Engineer: The target is a DUF7683 domain-containing protein from Cyanobacteriota, possibly just one domain of it: MITHQPLVQRVIRWYDKYGDDFIGEKVLEDVNLSHLQSLFKVESINPMYDCYLIECTEQKKYLENTFSLEIYTDLYDYFIECDAI

The starting nanobody, numbered sequentially rather than by an antibody scheme, is: DVQLVESGGGLVNPGGSLRLSCAASGRTKRIKVMGWFRQAPGKEREFVVAIDRNGNTLDAVSLEGRFTISRDNAKNTVYLQINSLRPEDTAVYYCASARRFVFDAEEFEEYIDYWGQGTLVTVSS

In silico complex, binder last:
């Protein structure tokens, strides 16, 4: 349970698709990292500290259902991001 | 699709001070860390200082606190204040940015996404 690793927070952030405007964010609770790794096709050793664009229907549906979101990829670019806390 | 443009370099006398600027443009809202490196003639590029979005800083210990980074969120700009300038501070100063958080200078250097073109600082001997 106790770790010497940094505490991180997973956040979905979305930006205007055709500009740089920040639109919104939601902190993701109770994230299943191994499922995110599979969904974004990253290796299990990768802690997903980078940003990951939501690109396909499978990613969209999982995130909407799991985190009670409405995702409009035709209007916004959505990223899974990681913050140190 | 981020561009970093440094400015403020020039010729200064020993003991003087100089402030460098790095303006970011493009898709800047995803930048997590910005910082400065320098490369003196005939030497390898070396880390100077960096700052994250929360204002936390990473400093090169060997520079004795003479280099201070600050940021202006509204302008997407970071500044490097260089005090008590010495001839060995003569170098091209490069701005750099990363899109993920980093724990130390080595990690920052590994994950740099964008570099500026550099600005020359010359300290007269």
């Amino acid at each position: 349970m106790i770790t010497h690793q940094p505490l991180v927070q997973r956040v979905i952030r979305w930006y205007d698709k055709y500009g740089d405007d920040f639109i919104g964010e939601k902190v993701l609770e109770d994230v299943n990292l191994s499922h995110l790794q599979s969904l974004f096709k990253v290796e299990s050793i990768n802690p997903m500290y980078d940003c990951y664009l939501i690109e396909c229907t499978e990613q969209k549906k999982y995130l909407e259902n799991t985190f009670s979101l409405e995702i409009y990829t035709d209007l916004y670019d959505y990223f899974i991001e990681c913050d140190a806390i | 699709d981020v561009q970093l443009v440094e400015s403020g370099g020039g010729l200064v006398n020993p003991g003087g001070s100089l402030r460098l600027s790095c303006a970011a443009s493009g898709r800047t809202k995803r930048i997590k860390v910005m910082g400065w490196f320098r490369q003196a003639p005939g030497k390898e590029r070396e880390f100077v200082v960096a700052i994250d979005r929360n204002g936390n800083t990473l400093d090169a210990v060997s520079l004795e606190g003479r280099f201070t980074i600050s940021r202006d969120n509204a302008k997407n700009t970071v500044y490097l204040q260089i005090n008590s300038l010495r001839p060995e501070d003569t170098a091209v100063y490069y701005c750099a940015s990363a899109r993920r958080f980093v724990f130390d200078a080595e990690e920052f250097e590994e994950y740099i996404d964008y570099w500026g073109q550099g600005t020359l600082v010359t300290v007269s001997s």

Analyst: Every structure and binding change here is a computer prediction, with no laboratory measurement behind it.

Engineer: Does the first step, F101G in CDR3, reduce predicted affinity?

Analyst: Yes, it seems to decrease. The binder's Phe101 lies against the target's Val8, Tyr49, Cys82, Asp83 and Ala84. Glycine gives up that ring and may loosen the loop, and the variant's placement is uncertain.

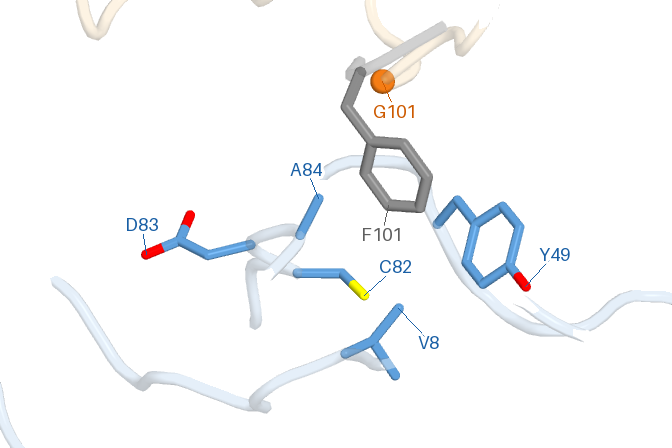
F101G near target Val8, Tyr49 and Cys82, with the old side chain gray, the new orange and target residues blue. The close-ups each come from a single predicted structure, whose polar contacts are dashed; the text goes by what most predictions agree on, which may be fewer bonds.

Engineer: Following R27K in CDR1 and F101Y, how does the binder compare with the best design so far?

Analyst: It is predicted to bind comparably. Tyr101 keeps most of the ring's contacts and adds a backbone hydrogen bond with target Tyr49. Position 27 trades a salt bridge to target Asp77 for contact with Asp20, which binder Lys29 lets go. Neither swap is kept.

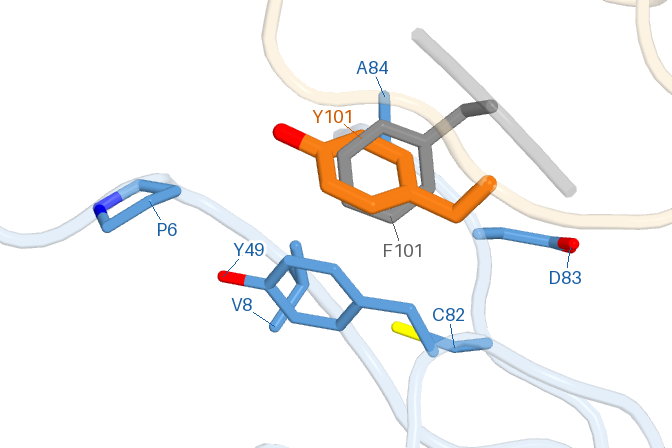
F101Y beside target Val8, Tyr49, Cys82 and Ala84.

Engineer: Should I expect G26A in CDR1 with F103E in CDR3 to boost binding?

Analyst: No, expect a decline. Binder Gly26 only grazes target Asp20, while Phe103 rests on target Pro6. A charged glutamate probably suits that nonpolar ring poorly, but the new arrangement is unclear and either swap could contribute.

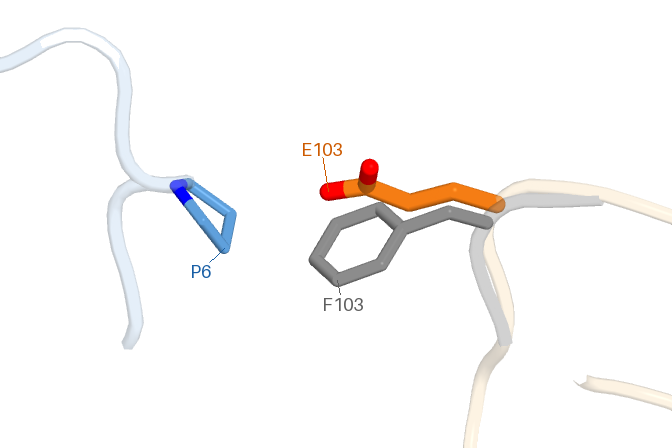
F103E, laid onto the earlier pose, near target Pro6.

Engineer: Would R99W with R100S, both in CDR3, count as affinity-maturing?

Analyst: No, predicted affinity stays flat, so neither is kept. Binder Arg99 brushes target Asp50 and Cys51, and Arg100 leans on Tyr49 and Asp50. The variant has no reliable placement, so contacts cannot explain the tie.

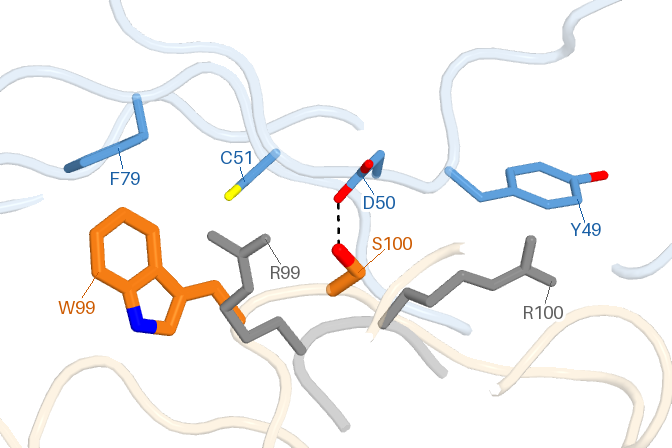
R99W and R100S near target Tyr49, Asp50 and Cys51.

Engineer: Does K32R in CDR1 with R100F reduce predicted affinity?

Analyst: Yes, it seems to fall. Binder Lys32 forms salt bridges with target Glu81 and Asp83 and hydrogen-bonds to the Cys82 backbone, despite the positive Arg13 nearby. Arginine keeps the charge but may fit less well, while Phe100 removes a charge beside target Asp50. The resulting pose is doubtful.

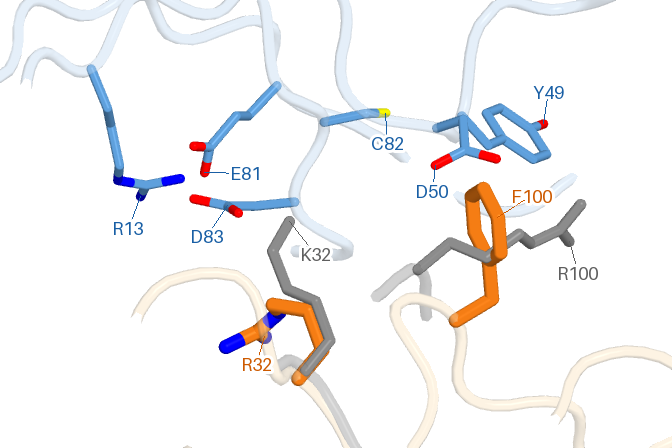
K32R and R100F, laid onto the earlier pose, near target Asp50, Glu81 and Asp83.

Engineer: How does the binder compare after K32P with R100L?

Analyst: It is predicted to bind worse than the best design so far, with no clear docking position. Both swaps remove positive charge facing target aspartates, and proline may also strain CDR1. Their effects cannot be separated.

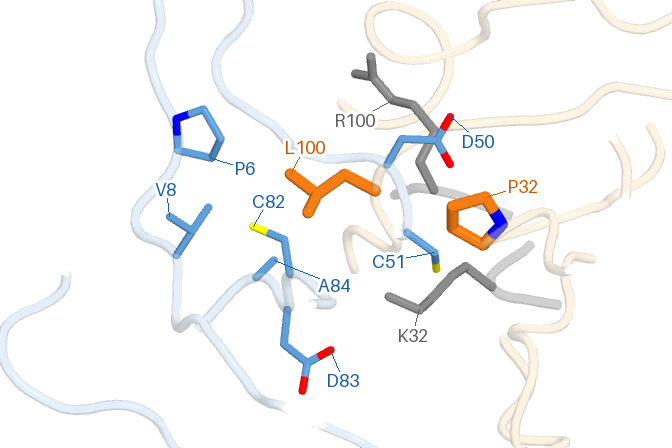
K32P and R100L near target Asp50, Cys82 and Asp83.

Engineer: Should I expect a boost from R27Y with F101R?

Analyst: No, a decline is predicted. Tyrosine cannot replace Arg27's salt bridge to target Asp77, and arginine brings charge to a largely nonpolar patch around target Val8 and Ala84. Either might matter, though the new contacts are unresolved.

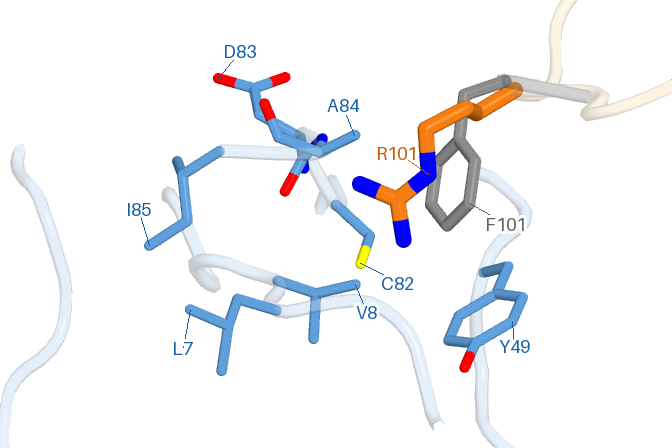
F101R, laid onto the earlier pose, near target Val8, Tyr49 and Ala84.

Engineer: Would K32L alone be an affinity-maturing swap?

Analyst: No, it erodes predicted affinity and leaves the pose unsettled. Leucine can neither pair with target Glu81 and Asp83 nor hydrogen-bond through its side chain. This isolated swap suggests that lysine's charged tip matters.

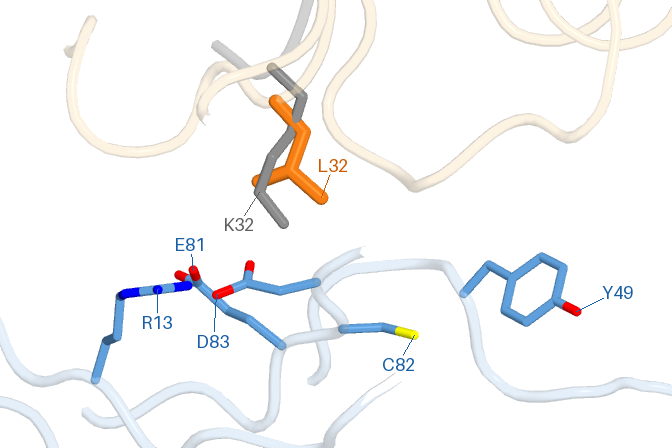
K32L near target Arg13, Glu81, Cys82 and Asp83.

Engineer: Does N56R in CDR2 with F101A reduce predicted affinity?

Analyst: No, it seems to increase, making this the best design so far. Arg56 reaches target Ala84, where asparagine had no steady contact. Ala101 touches target Cys82 and forms a backbone hydrogen bond with Tyr49. Binder Lys29 gains bonds to target Asp77 and the Gly19 backbone, and Lys32 meets Cys51. The ring at 101 thus looks dispensable here, though neither swap earns sole credit.

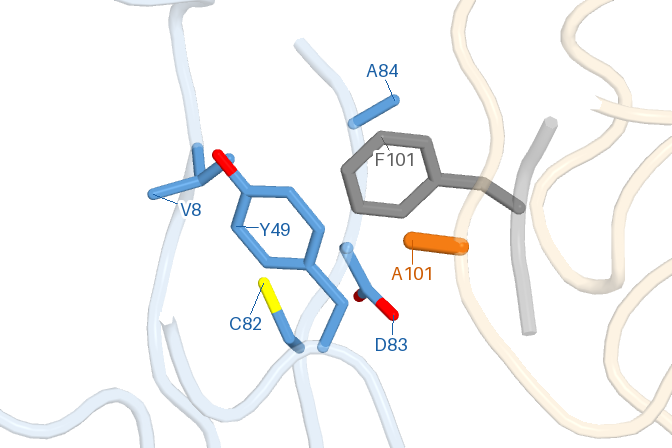
F101A beside target Val8, Tyr49, Cys82 and Ala84.

Engineer: Following R100K with F103I, how does that design fare?

Analyst: It is predicted to bind far worse, without a dependable pose. By now binder Phe103 covers target Pro6, Val8, Tyr49 and Ala84, and branched isoleucine may not replace its flat ring. Lysine also changes the side chain facing target Tyr49 and Asp50.

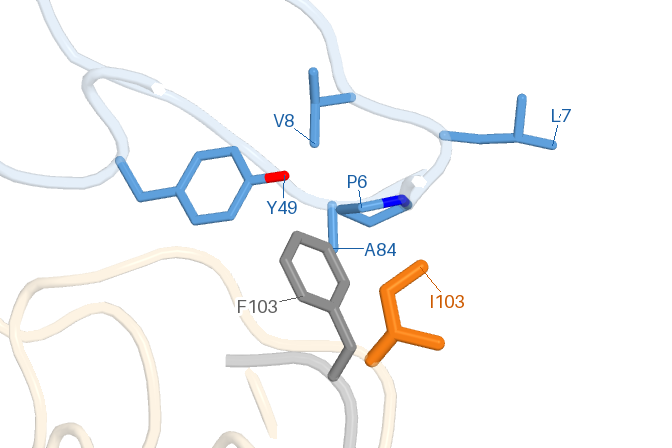
F103I near target Pro6, Val8, Tyr49 and Ala84.

Engineer: Should I expect D113G in CDR3 to boost binding?

Analyst: No, expect no change. Neither residue makes lasting contact with the target, and the binder keeps Asp113.

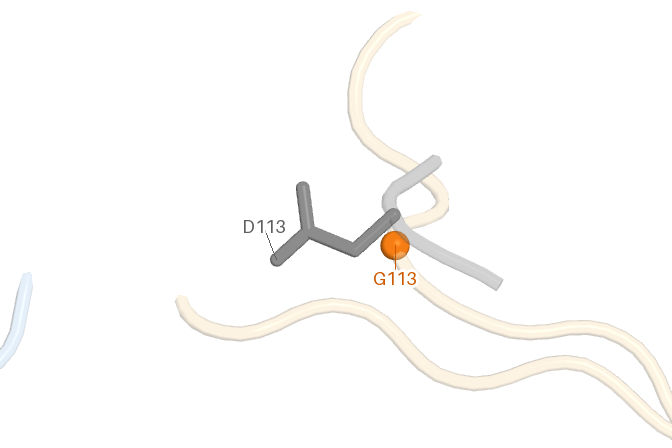
D113G, with no target residue close enough to draw.

Engineer: Would N54S in CDR2 with F103L mature affinity?

Analyst: No, predicted affinity drops sharply, and the placement becomes uncertain. Shorter serine may miss Asn54's hydrogen bond to target Asp83. Leucine, though hydrophobic, again removes the ring at 103, a plausible cause that no single swap isolates.

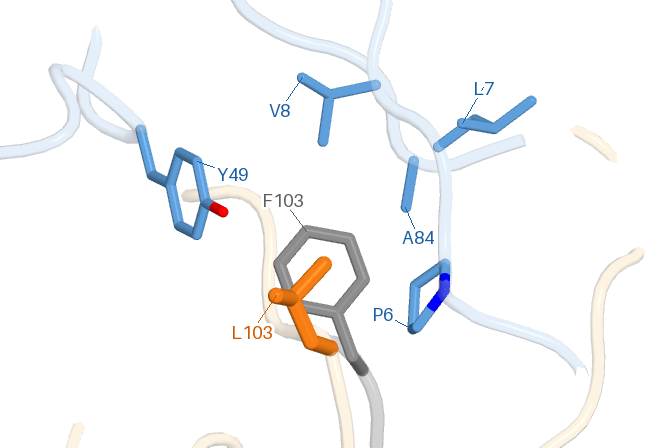
F103L near target Pro6, Val8, Tyr49 and Ala84.

Engineer: Does R99G reduce predicted affinity?

Analyst: No, it seems to rise greatly, giving a new best design so far. At this stage Arg99 has a salt bridge to target Asp50, whereas glycine only skims Asp50 and Cys51. Binder Lys29 gains contact with target Phe79. Perhaps glycine lets the loops settle better, since the local contacts do not explain the gain.

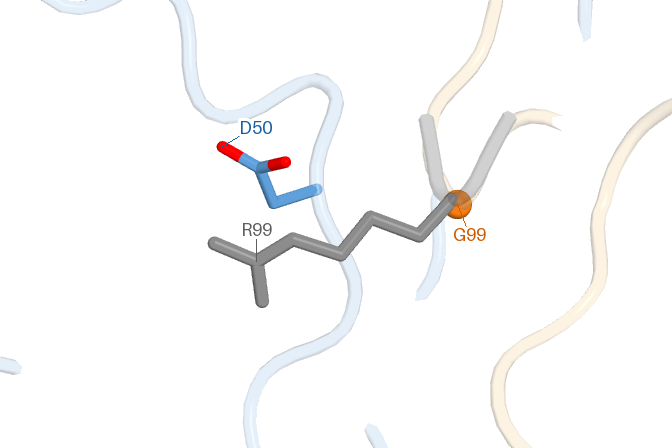
R99G beside target Asp50.

Engineer: How does the binder compare following R30G in CDR1 and A98V in CDR3?

Analyst: It is predicted to bind better, and both swaps carry forward. Position 30 gives up target Phe79 and just grazes Cys51, while 98 has no steady target contact either way. Binder Arg53 shifts from target Tyr15 to Arg13, and Ala101 settles against Tyr49. The benefit may therefore be indirect.

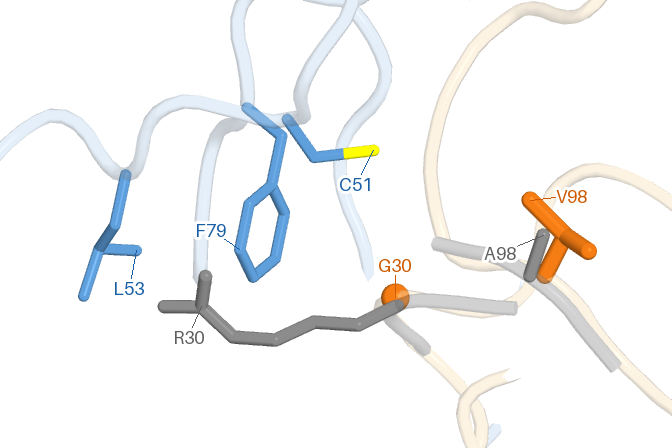
R30G and A98V, with target Cys51, Leu53 and Phe79.

Engineer: Should I expect a boost from G30N with K32Y?

Analyst: No, expect a steep decline. Asn30 still only brushes target Cys51. Tyr32 hydrogen-bonds to target Glu81 and the Cys82 backbone but loses both salt bridges, the likely cost. Binder Lys29 also loses hydrogen bonds to the target's Asp16 and Gly19 backbone, and Ala101 its packing against Tyr49.

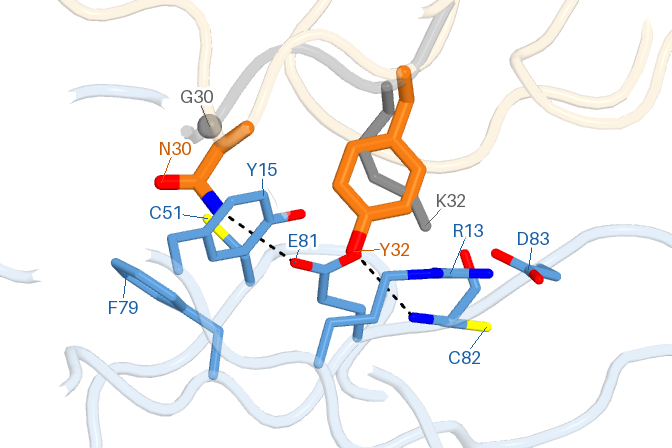
G30N and K32Y near target Cys51, Glu81, Cys82 and Asp83.

Engineer: Would G26I with G30R be affinity-maturing?

Analyst: No, it erodes predicted affinity. Ile26's backbone hydrogen-bonds to target Asp20, and Arg30 meets target Tyr15, Cys51 and Phe79. However, binder Lys29 loses its bonds to target Asp16, Gly19 and Asp77. The added contacts apparently fail to make up for that.

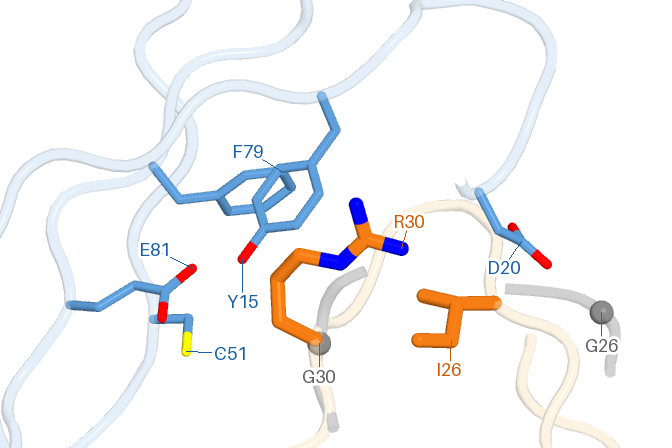
G26I and G30R near target Tyr15, Asp20, Cys51 and Phe79.

Engineer: Does G99V with R100P reduce predicted affinity?

Analyst: Yes, it seems to plunge, with no trustworthy pose. Valine and proline both restrict the backbone and may distort CDR3, and Arg100's side chain no longer lies along target Tyr49 and Asp50.

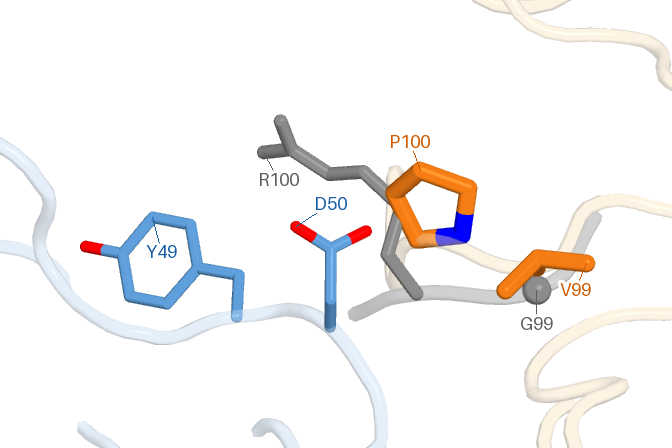
G99V and R100P, laid onto the earlier pose, near target Tyr49 and Asp50.

Engineer: Following R53I and N54R in CDR2, how does the binder compare?

Analyst: It is predicted to bind comparably, so neither is kept. Ile53 retains contact with target Arg13 without the repulsion. Arg54 replaces a hydrogen bond with salt bridges to target Asp83 and Glu25, but itself sits near Arg13. The effects may cancel.

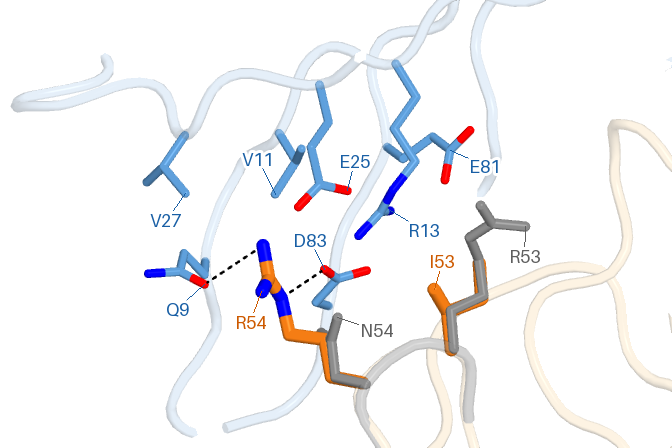
R53I and N54R near target Arg13, Glu25 and Asp83.

Engineer: Which design is best overall?

Analyst: The one carrying R30G, N56R, A98V, R99G and F101A, predicted to bind far better than the start and with a confidently modelled interface: DVQLVESGGGLVNPGGSLRLSCAASGRTKGIKVMGWFRQAPGKEREFVVAIDRNGRTLDAVSLEGRFTISRDNAKNTVYLQINSLRPEDTAVYYCASVGRAVFDAEEFEEYIDYWGQGTLVTVSS

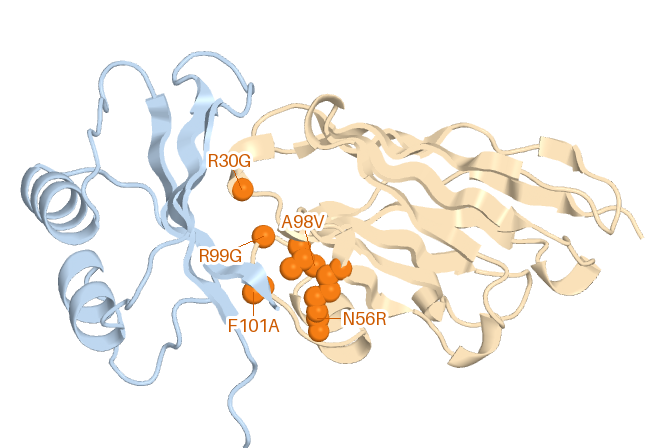
The final complex, target pale blue and binder pale orange, with side chains changed from the start as orange spheres.

Engineer: What does this target want from a binder?

Analyst: The predictions favor two lysines in CDR1. Lys32 pairs with the target's strand residues Glu81 and Asp83. Lys29 lies against target Tyr15 and Phe79, bridges to Asp77 and bonds to the backbone of Asp16, Lys17 and Gly19, though it is never swapped itself.

In CDR3 they favor aromatic Phe103 over target Pro6, Val8, Tyr49 and Ala84, and Arg100 along Tyr49 and Asp50, although that evidence comes from paired swaps. Glycine at 99 has the clearest support. Glycine at 30 and alanine at 101 also fit the best design, so more bulk need not help. CDR2 supplies a hydrogen-bond donor at 54 for target Asp83 and Arg56 against Ala84.

The predictions argue against replacing Lys32, losing the ring at 103, putting glycine at 101, stiffening 99 and 100, or adding CDR1 contacts at the expense of Lys29's bonds.